The target was a DUF1440 domain-containing protein from Jiangellaceae.

Target sequence: MATFFDHLARGALAGAAGTTALNATTYLDMVARGRPGSSTPEKTVERTADSLGTSIPGDSEARQARASALGALLGIVAGVGTGAALGAMRAAGRPRSPVTTVLAASALATVAGNAPMSALGVTDPRRWAPADWAADLVPHLVYGVVAQVTLDRLDPSKRRVRLLRRVRGGRSIRPRR

Starting binder sequence: MSDSEEDEEKKKRKKNVAKLVLILQIILGELAIEALESSGDGDDEETKKLVKVLRPLIDILKAFLNQ

Predicted structure:
């Protein structure tokens, strides 16, 4: 039987796959439209440091590089953490249809990424152009799809259902003598 | 050190930091593939399809690493 930590670990790995797809999608968008990446995660880190009464160390270039790296790391943590939350939901007996799980994962990842930025005044989604919305929502939907499919394939209870379906269809995929 | 040399060194530091984060993303993607490939029977077509999608996505990240 899978333990709670096994569910969290599979969720985290699903989140890692989702984050990979999200970031690749973002880089493809930057190439396709010839646009730089968003500075919003970087600004969120800087505003958080300001709120704590401190600053990121270094001169202007070092501060920007460190803020950018911290922003990217927080994005990875948010994506992996959202995946772990999906795993925890499965451990608690809360998984629903694949479509519902994709939407929940996408919504959680979007909130985890955008809500702190909006709360700190770094961005205002009400003022986003359609291209800004597409640049944010499409990668998060990609995240949700990849995370859900990955988690489904890693889940041992789903593997057993797939194997049972194949046996009931008159054949095992891997019969052993 | 001249202003031009100082500017070039700062640009190199920023590029190196960005590469480190990208390497982390690549490692995480490869770990997810390894988990998928070891997770069940190797004949699951849906798992094979997922791995076939993830590998090019990782290759895209690697292409940016080499810029």
């Amino acid at each position: 039987m899978a333990t709670f930590f096994d569910h969290l670990a599979r969720g985290a790995l699903a989140g890692a796959a989702g984050t990979t797809a999200l970031n690749a999608t973002t880089y493809l968008d930057m190439v396709a439209r010839g646009r730089p990446g968003s500075s919003t995660p970087e600004k969120t880190v800087e505003r958080t440091a300001d709120s704590l009464g401190t600053s990121i160390p270094g001169d202007s270039e070092a501060r920007q590089a460190r803020a950018s790296a911290l922003g990217a790391l927080l994005g990875i943590v948010a994506g992996v953490g959202t995946g772990a939350a999906l795993g925890a939901m499965r451990a608690a007996g809360r998984p629903r249809s694949p479509v519902t799980t994709v939407l929940a994962a996408s919504a959680l990842a979007t909130v985890a990424g955008n809500a702190p930025m909006s709360a700190l005044g770094v961005t205002d989604p009400r003022r986003w152009a359609p291209a800004d919305w597409a640049a944010d929502l499409v990668p998060h939907l990609v995240y949700g799809v990849v995370a859900q499919v990955t988690l489904d394939r890693l889940d041992p209870s789903k593997r057993r259902v797939r194997l049972l379906r194949r046996v009931r269809g008159g054949r095992s995929i891997r019969p052993r003598r | 050190m001249s202003d031009s040399e100082e500017d070039e060194e700062k640009k190199k530091r920023k590029k190196n930091v960005a590469k480190l984060v990208l390497i982390l993303q690549i490692i995480l993607g490869e770990l997810a593939i390894e988990a998928l490939e070891s997770s069940g029977d190797g004949d699951d077509e849906e798992t094979k399809k997922l791995v076939k999608v993830l590998r090019p996505l990782i290759d895209i990240l690697k292409a940016f690493l080499n810029q």

All structures and effects on binding described here were computed, not measured.

## Round 1

Histidine in place of binder Gly29 and tyrosine in place of Asp44 lowered predicted affinity. Neither this variant nor the starting design could be placed reliably on the target, so contacts offered no explanation.

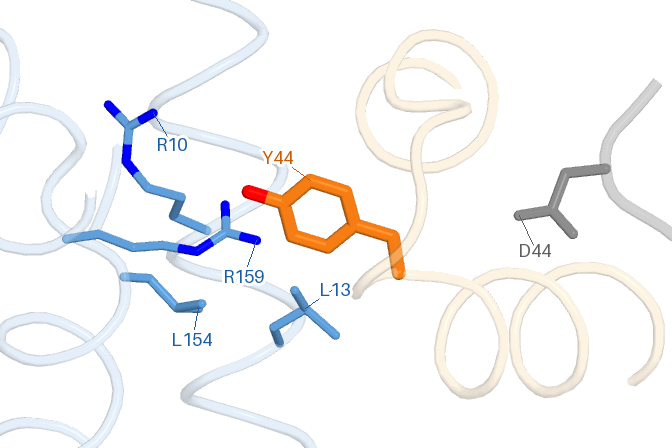
Tyrosine in place of Asp44 near target Arg10, Leu13, Leu154 and Arg159, with the old binder overlaid on the new pose (old side chain gray, new orange, target residues blue). Dashes in these pictures mark polar contacts in a single prediction; some don't hold up in repeat predictions, and the text doesn't count them.

## Round 2

With arginine in place of Lys10 and isoleucine in place of Leu57, the starting design was expected to become a weaker binder. Both substitutions were conservative, and the binding mode stayed uncertain.

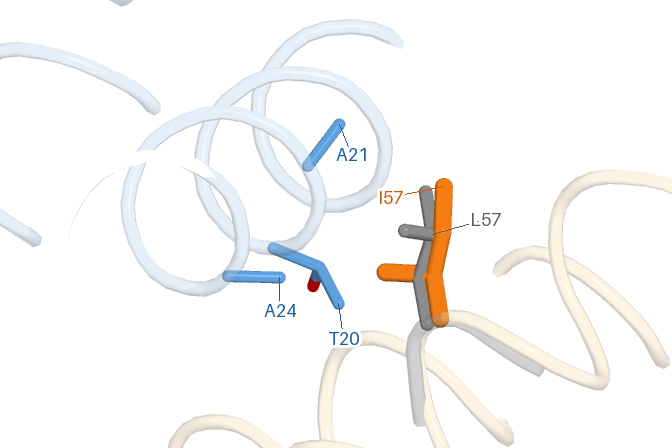
Isoleucine in place of Leu57, with target Thr20, Ala21 and Ala24.

## Round 3

Asparagine in place of Lys14 and tyrosine in place of Leu36, both in the binder's first helix, were together predicted to be harmful. Again, no dependable interface emerged.

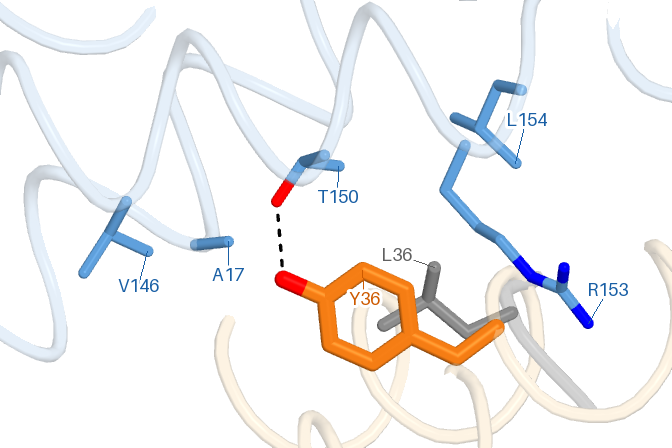
Tyrosine in place of Leu36, with target Ala17, Val146, Thr150, Arg153 and Leu154.

## Round 4

Histidine in place of Ala32 and tryptophan in place of Gly40 weakened the modelled interaction. Both added bulk, to the first helix and the following loop respectively, but the pose was too doubtful to show a cause.

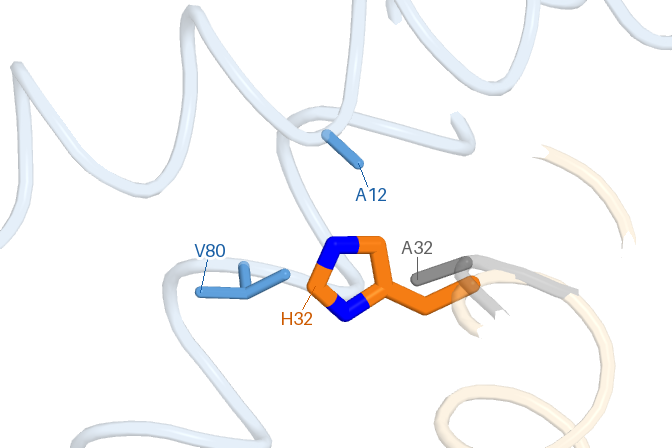
Histidine in place of Ala32 near target Ala12 and Val80, with the old binder overlaid on the new pose.

## Round 5

With tryptophan in place of Ile60, in the second helix, predicted affinity fell. The larger side chain left the binder's placement unresolved.

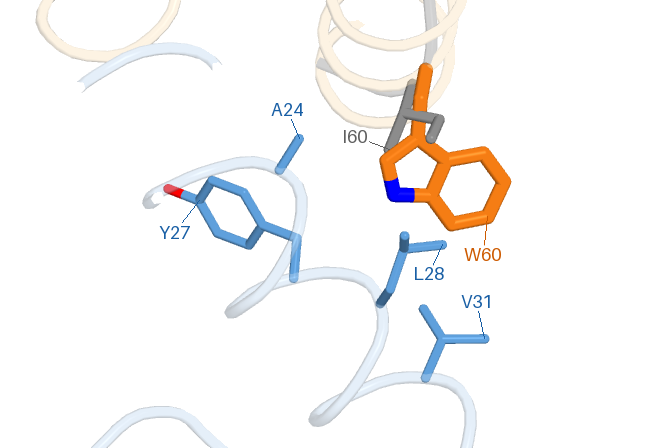
Tryptophan in place of Ile60, with target Ala24, Tyr27, Leu28 and Val31.

## Round 6

Glutamate in place of Gly29 and serine in place of Ala35 gave lower predicted affinity. This more polar first helix found no credible site, and the starting sequence remained the best design so far.

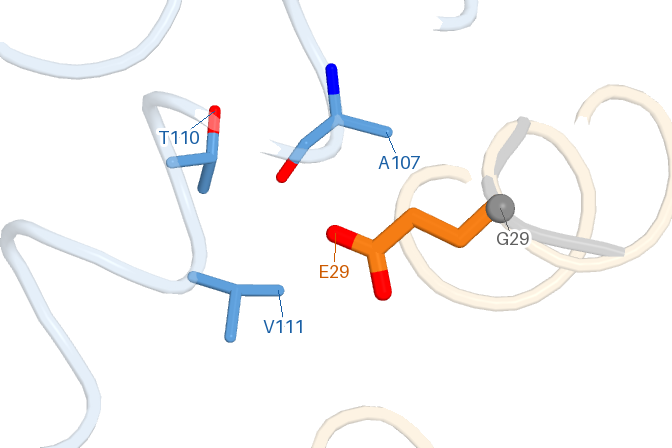
Glutamate in place of Gly29 near target Ala107, Thr110 and Val111, with the old binder overlaid on the new pose.

## Round 7

Alanine in place of Ser39 raised predicted affinity and was carried forward. A well-defined complex now appeared, in which Ala39, at the end of the first helix, rested against target Leu154 and made a backbone hydrogen bond to target Arg159. Alanine favors helices and lacks serine's hydroxyl, which may have steadied the helix end and suited the nonpolar leucine.

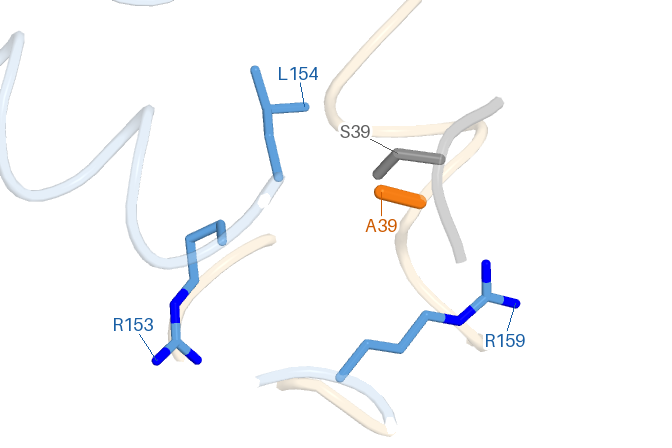
Alanine in place of Ser39, with target Arg153, Leu154 and Arg159.

## Round 8

Lysine in place of Gly40 and tyrosine in place of Phe64 were predicted to be harmful and were discarded. Gly40 had grazed target Arg159 and Phe64 had lain against target Tyr27 and Val31, but the pose now became unreliable. A positive charge beside arginine may have been unfavorable, although the two effects could not be separated.

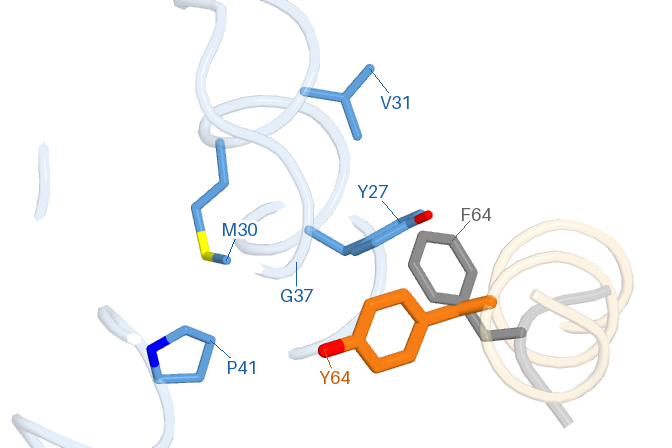
Tyrosine in place of Phe64, with target Tyr27, Met30, Val31, Gly37 and Pro41.

## Round 9

With asparagine in place of Gly40 and proline in place of Gly42, the modelled interaction got stronger, and both were kept. Asn40 hydrogen-bonded to the backbone of target Arg153, while Pro42 made no lasting contact but may have stiffened the loop. Either could have outweighed the packing lost between binder Ala39 and target Leu154 and between binder Asp44 and target Arg162.

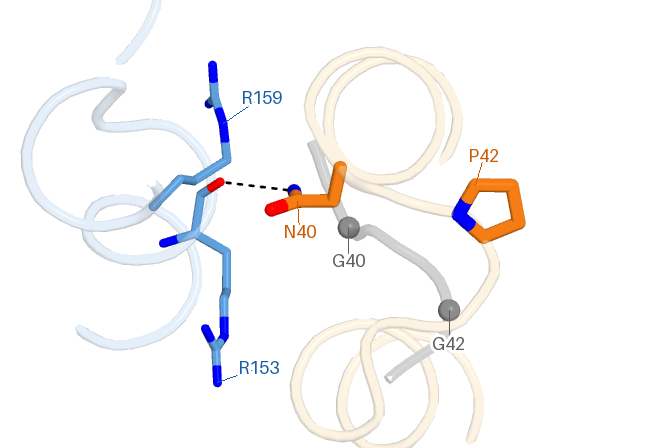
Asparagine in place of Gly40 and proline in place of Gly42, with target Arg153 and Arg159.

## Round 10

Tryptophan in place of Glu46 made predicted affinity fall sharply. This second-helix glutamate had leaned on target Arg153 and formed a salt bridge with it, and the variant had no trustworthy pose. The lost charge, the added bulk or both probably accounted for this.

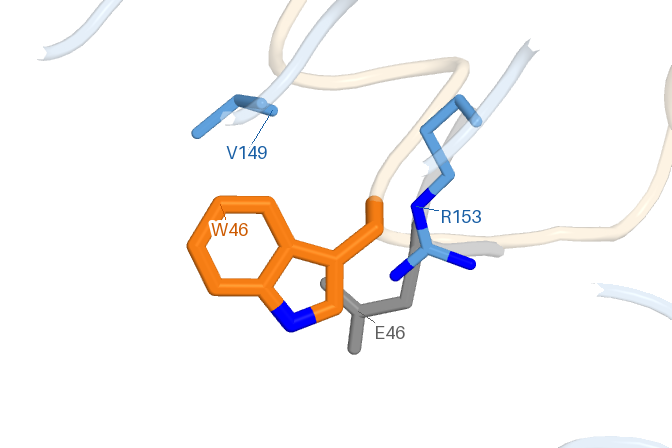
Tryptophan in place of Glu46, with target Val149 and Arg153.

## Round 11

Alanine in place of Val17 and methionine in place of Ala18 gave what was expected to be a stronger binder, which became the best design so far. Val17 had only brushed target Ala69, whereas the new alanine sat against target Ala65. Met18 reached target Ser68 and Ala72 from a previously unengaged position, and binder Lys14 gained a salt bridge to target Glu42. A long, flexible side chain plausibly suited this surface of small residues.

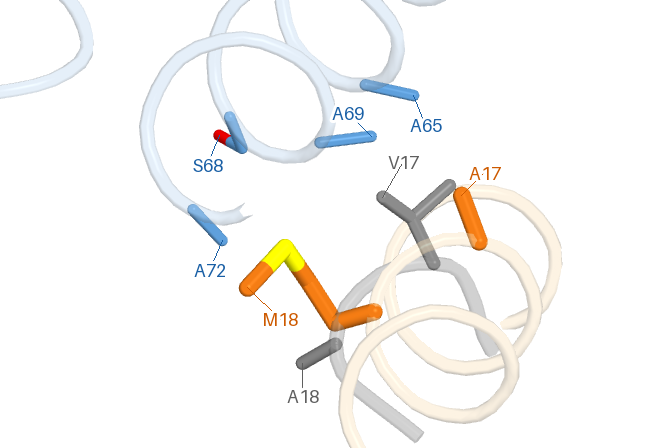
Alanine in place of Val17 and methionine in place of Ala18, with target Ala65, Ser68, Ala69 and Ala72.

## Round 12

Isoleucine in place of Leu31 and threonine in place of Leu36 were predicted to be harmless, but were not adopted. Position 31 stayed marginal to target Leu13, and Thr36 retained target Arg153 while losing Thr150 and Leu154. Elsewhere, binder Gln25 gained contact with target Ile76 and binder Leu61 lost contact with target Thr20.

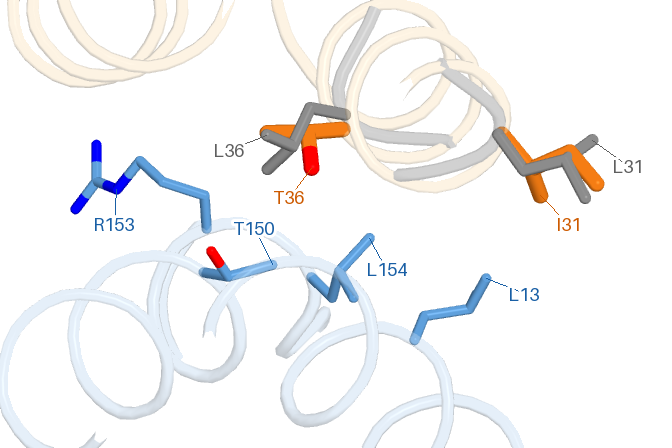
Threonine in place of Leu36 and isoleucine in place of Leu31, with target Leu13, Thr150, Arg153 and Leu154.

## Round 13

With lysine in place of each of Glu9, Ser38 and Phe64, predicted affinity rose, and all three were retained. Only Lys64 engaged the target, keeping Tyr27 but giving up Val31. Binder Met18, Gln25 and Ile60 gained contacts with target Ala69, Ile76 and Tyr27 respectively, while the Lys14 salt bridge and binder Leu61's contact with Tyr27 disappeared. A small shift in fit may have helped, but no single lysine could be credited.

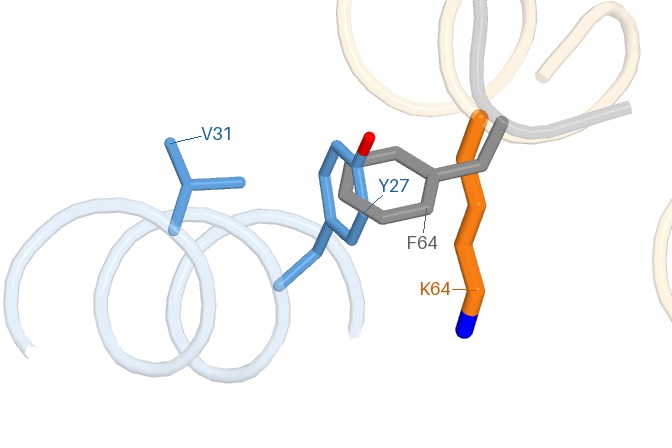
Lysine in place of Phe64, with target Tyr27 and Val31.

## Round 14

Threonine in place of Glu8, arginine in place of Lys19 and tyrosine in place of Leu61 made the modelled interaction much weaker. Positions 8 and 19 lay outside the interface. Leu61 had nestled against target Thr20, Asn23 and Ala24; tyrosine lost Asn23 but hydrogen-bonded to the backbone of the other two. Binder Lys14, Met18 and Gln25 all lost contacts, suggesting that the ring displaced the first helix.

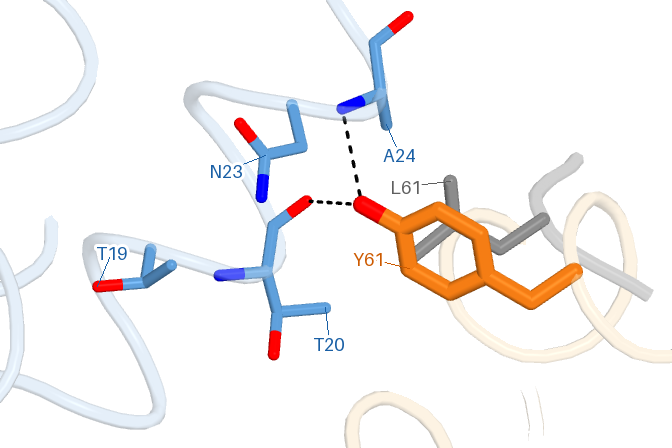
Tyrosine in place of Leu61, with target Thr19, Thr20, Asn23 and Ala24.

## Round 15

Alanine in place of Lys10 left predicted affinity about the same and was not kept. It still touched target Glu61 but could not form the lysine's salt bridge, which therefore seemed dispensable.

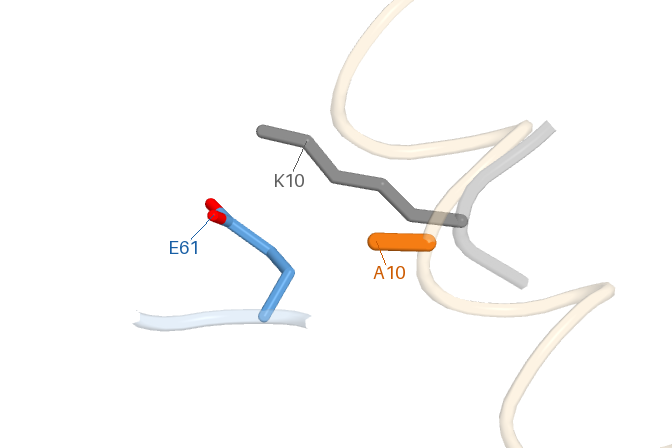
Alanine in place of Lys10, with target Glu61.

## Round 16

With glutamate in place of Lys14, tyrosine in place of Glu37 and tyrosine in place of Leu61, predicted affinity was far lower. Position 14 traded its hold on target Ala65 for a glancing contact with Ala62, and position 37 remained unengaged. Tyr61 again hydrogen-bonded to the target backbone, while binder Met18, Thr47 and Ile60 lost their respective links to target Ser68, Arg153 and Tyr27. Tyr61 was the shared suspect with round 14, though the charge reversal at position 14 may have contributed.

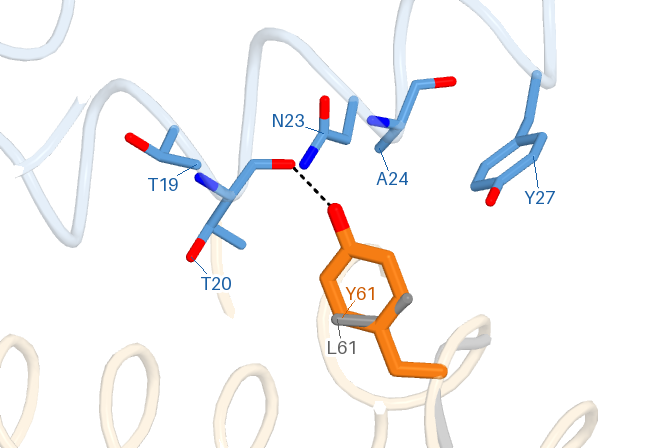
Tyrosine in place of Leu61 near target Thr19, Thr20, Asn23, Ala24 and Tyr27, with the old binder overlaid on the new pose.

## Round 17

Tyrosine in place of Glu37 and alanine in place of Asp59 were predicted to be neutral and were set aside. Neither position made steady contact, before or after. Binder Arg13 gained salt bridges to target Asp59 and Glu61, perhaps offsetting the loss of Met18's contact with target Ala69 and Thr47's hydrogen bond to target Arg153. Tyr37 thus seemed an unlikely cause of the previous round's drop.

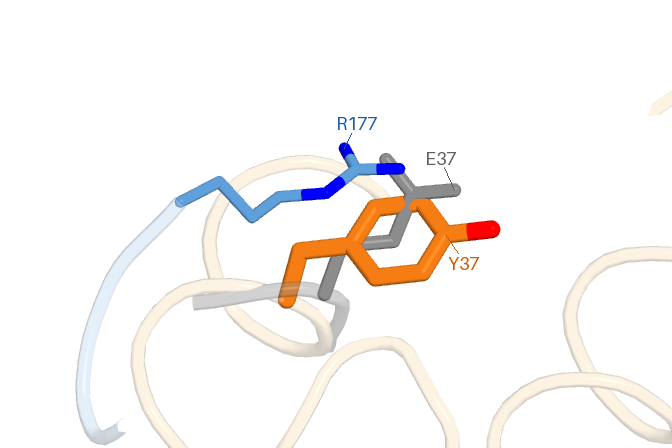
Tyrosine in place of Glu37, with target Arg177.

## Round 18

Isoleucine in place of Leu36 left the modelled interaction essentially unchanged and was not adopted. It kept target Thr150 but no longer reached Arg153 or Leu154. As in round 12, leucine's full reach appeared unnecessary.

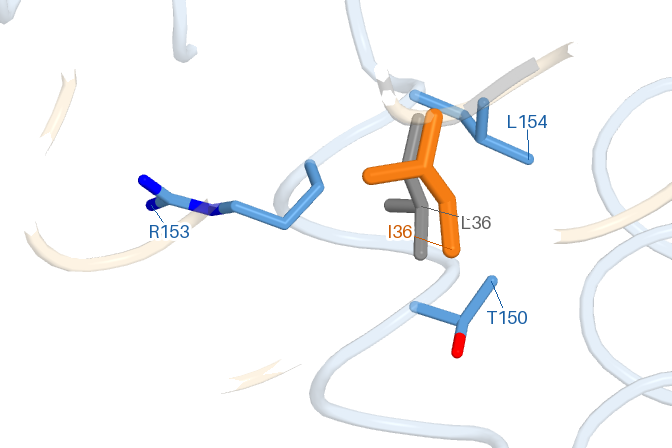
Isoleucine in place of Leu36, with target Thr150, Arg153 and Leu154.

## The resulting design

The best design overall came from round 13 and was expected to be a far stronger binder than the start. It carried the substitutions Lys9, Ala17, Met18, Lys38, Ala39, Asn40, Pro42 and Lys64.

Final binder sequence: MSDSEEDEKKKKRKKNAMKLVLILQIILGELAIEALEKANDPDDEETKKLVKVLRPLIDILKAKLNQ

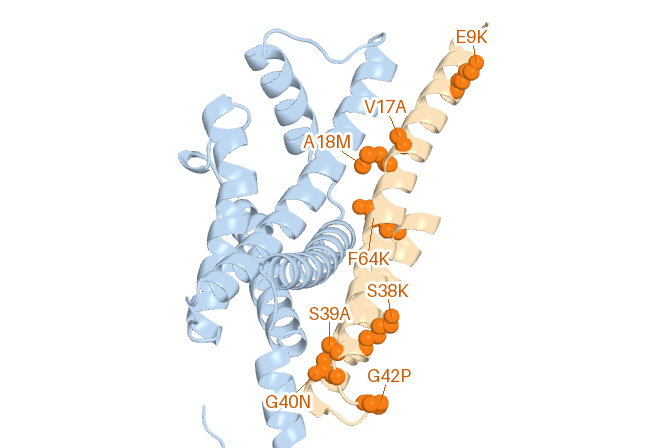
The final complex, with the target pale blue, the binder pale orange and side chains that differ from the start as orange spheres.

The predictions favored two helices laying mostly nonpolar side chains across the target's alanine-rich surface. On the first, Met18 and Val21 covered target Ser68, Ala69 and Ala72, Gln25 hydrogen-bonded to target Thr20 and Asn23, and the small Ala39 met target Leu154. On the second, Leu50 met target Val149 and Thr150, while Leu54, Leu57, Ile60 and Leu61 followed the target helix from Ala17 to Leu28.

Around target Arg153, Arg162 and Arg166, the models favored acidic and neutral polar partners: binder Asn40 and Thr47 for hydrogen bonds, Asp41 and Asp44 for salt bridges, and Glu46 alongside Arg153. Binder positions 10 and 36 tolerated some smaller or branched side chains, and position 64 did not need an aromatic ring. The predictions argued against tryptophan at position 46 and, less directly because other substitutions accompanied them, against tyrosine at 61 and lysine at 40.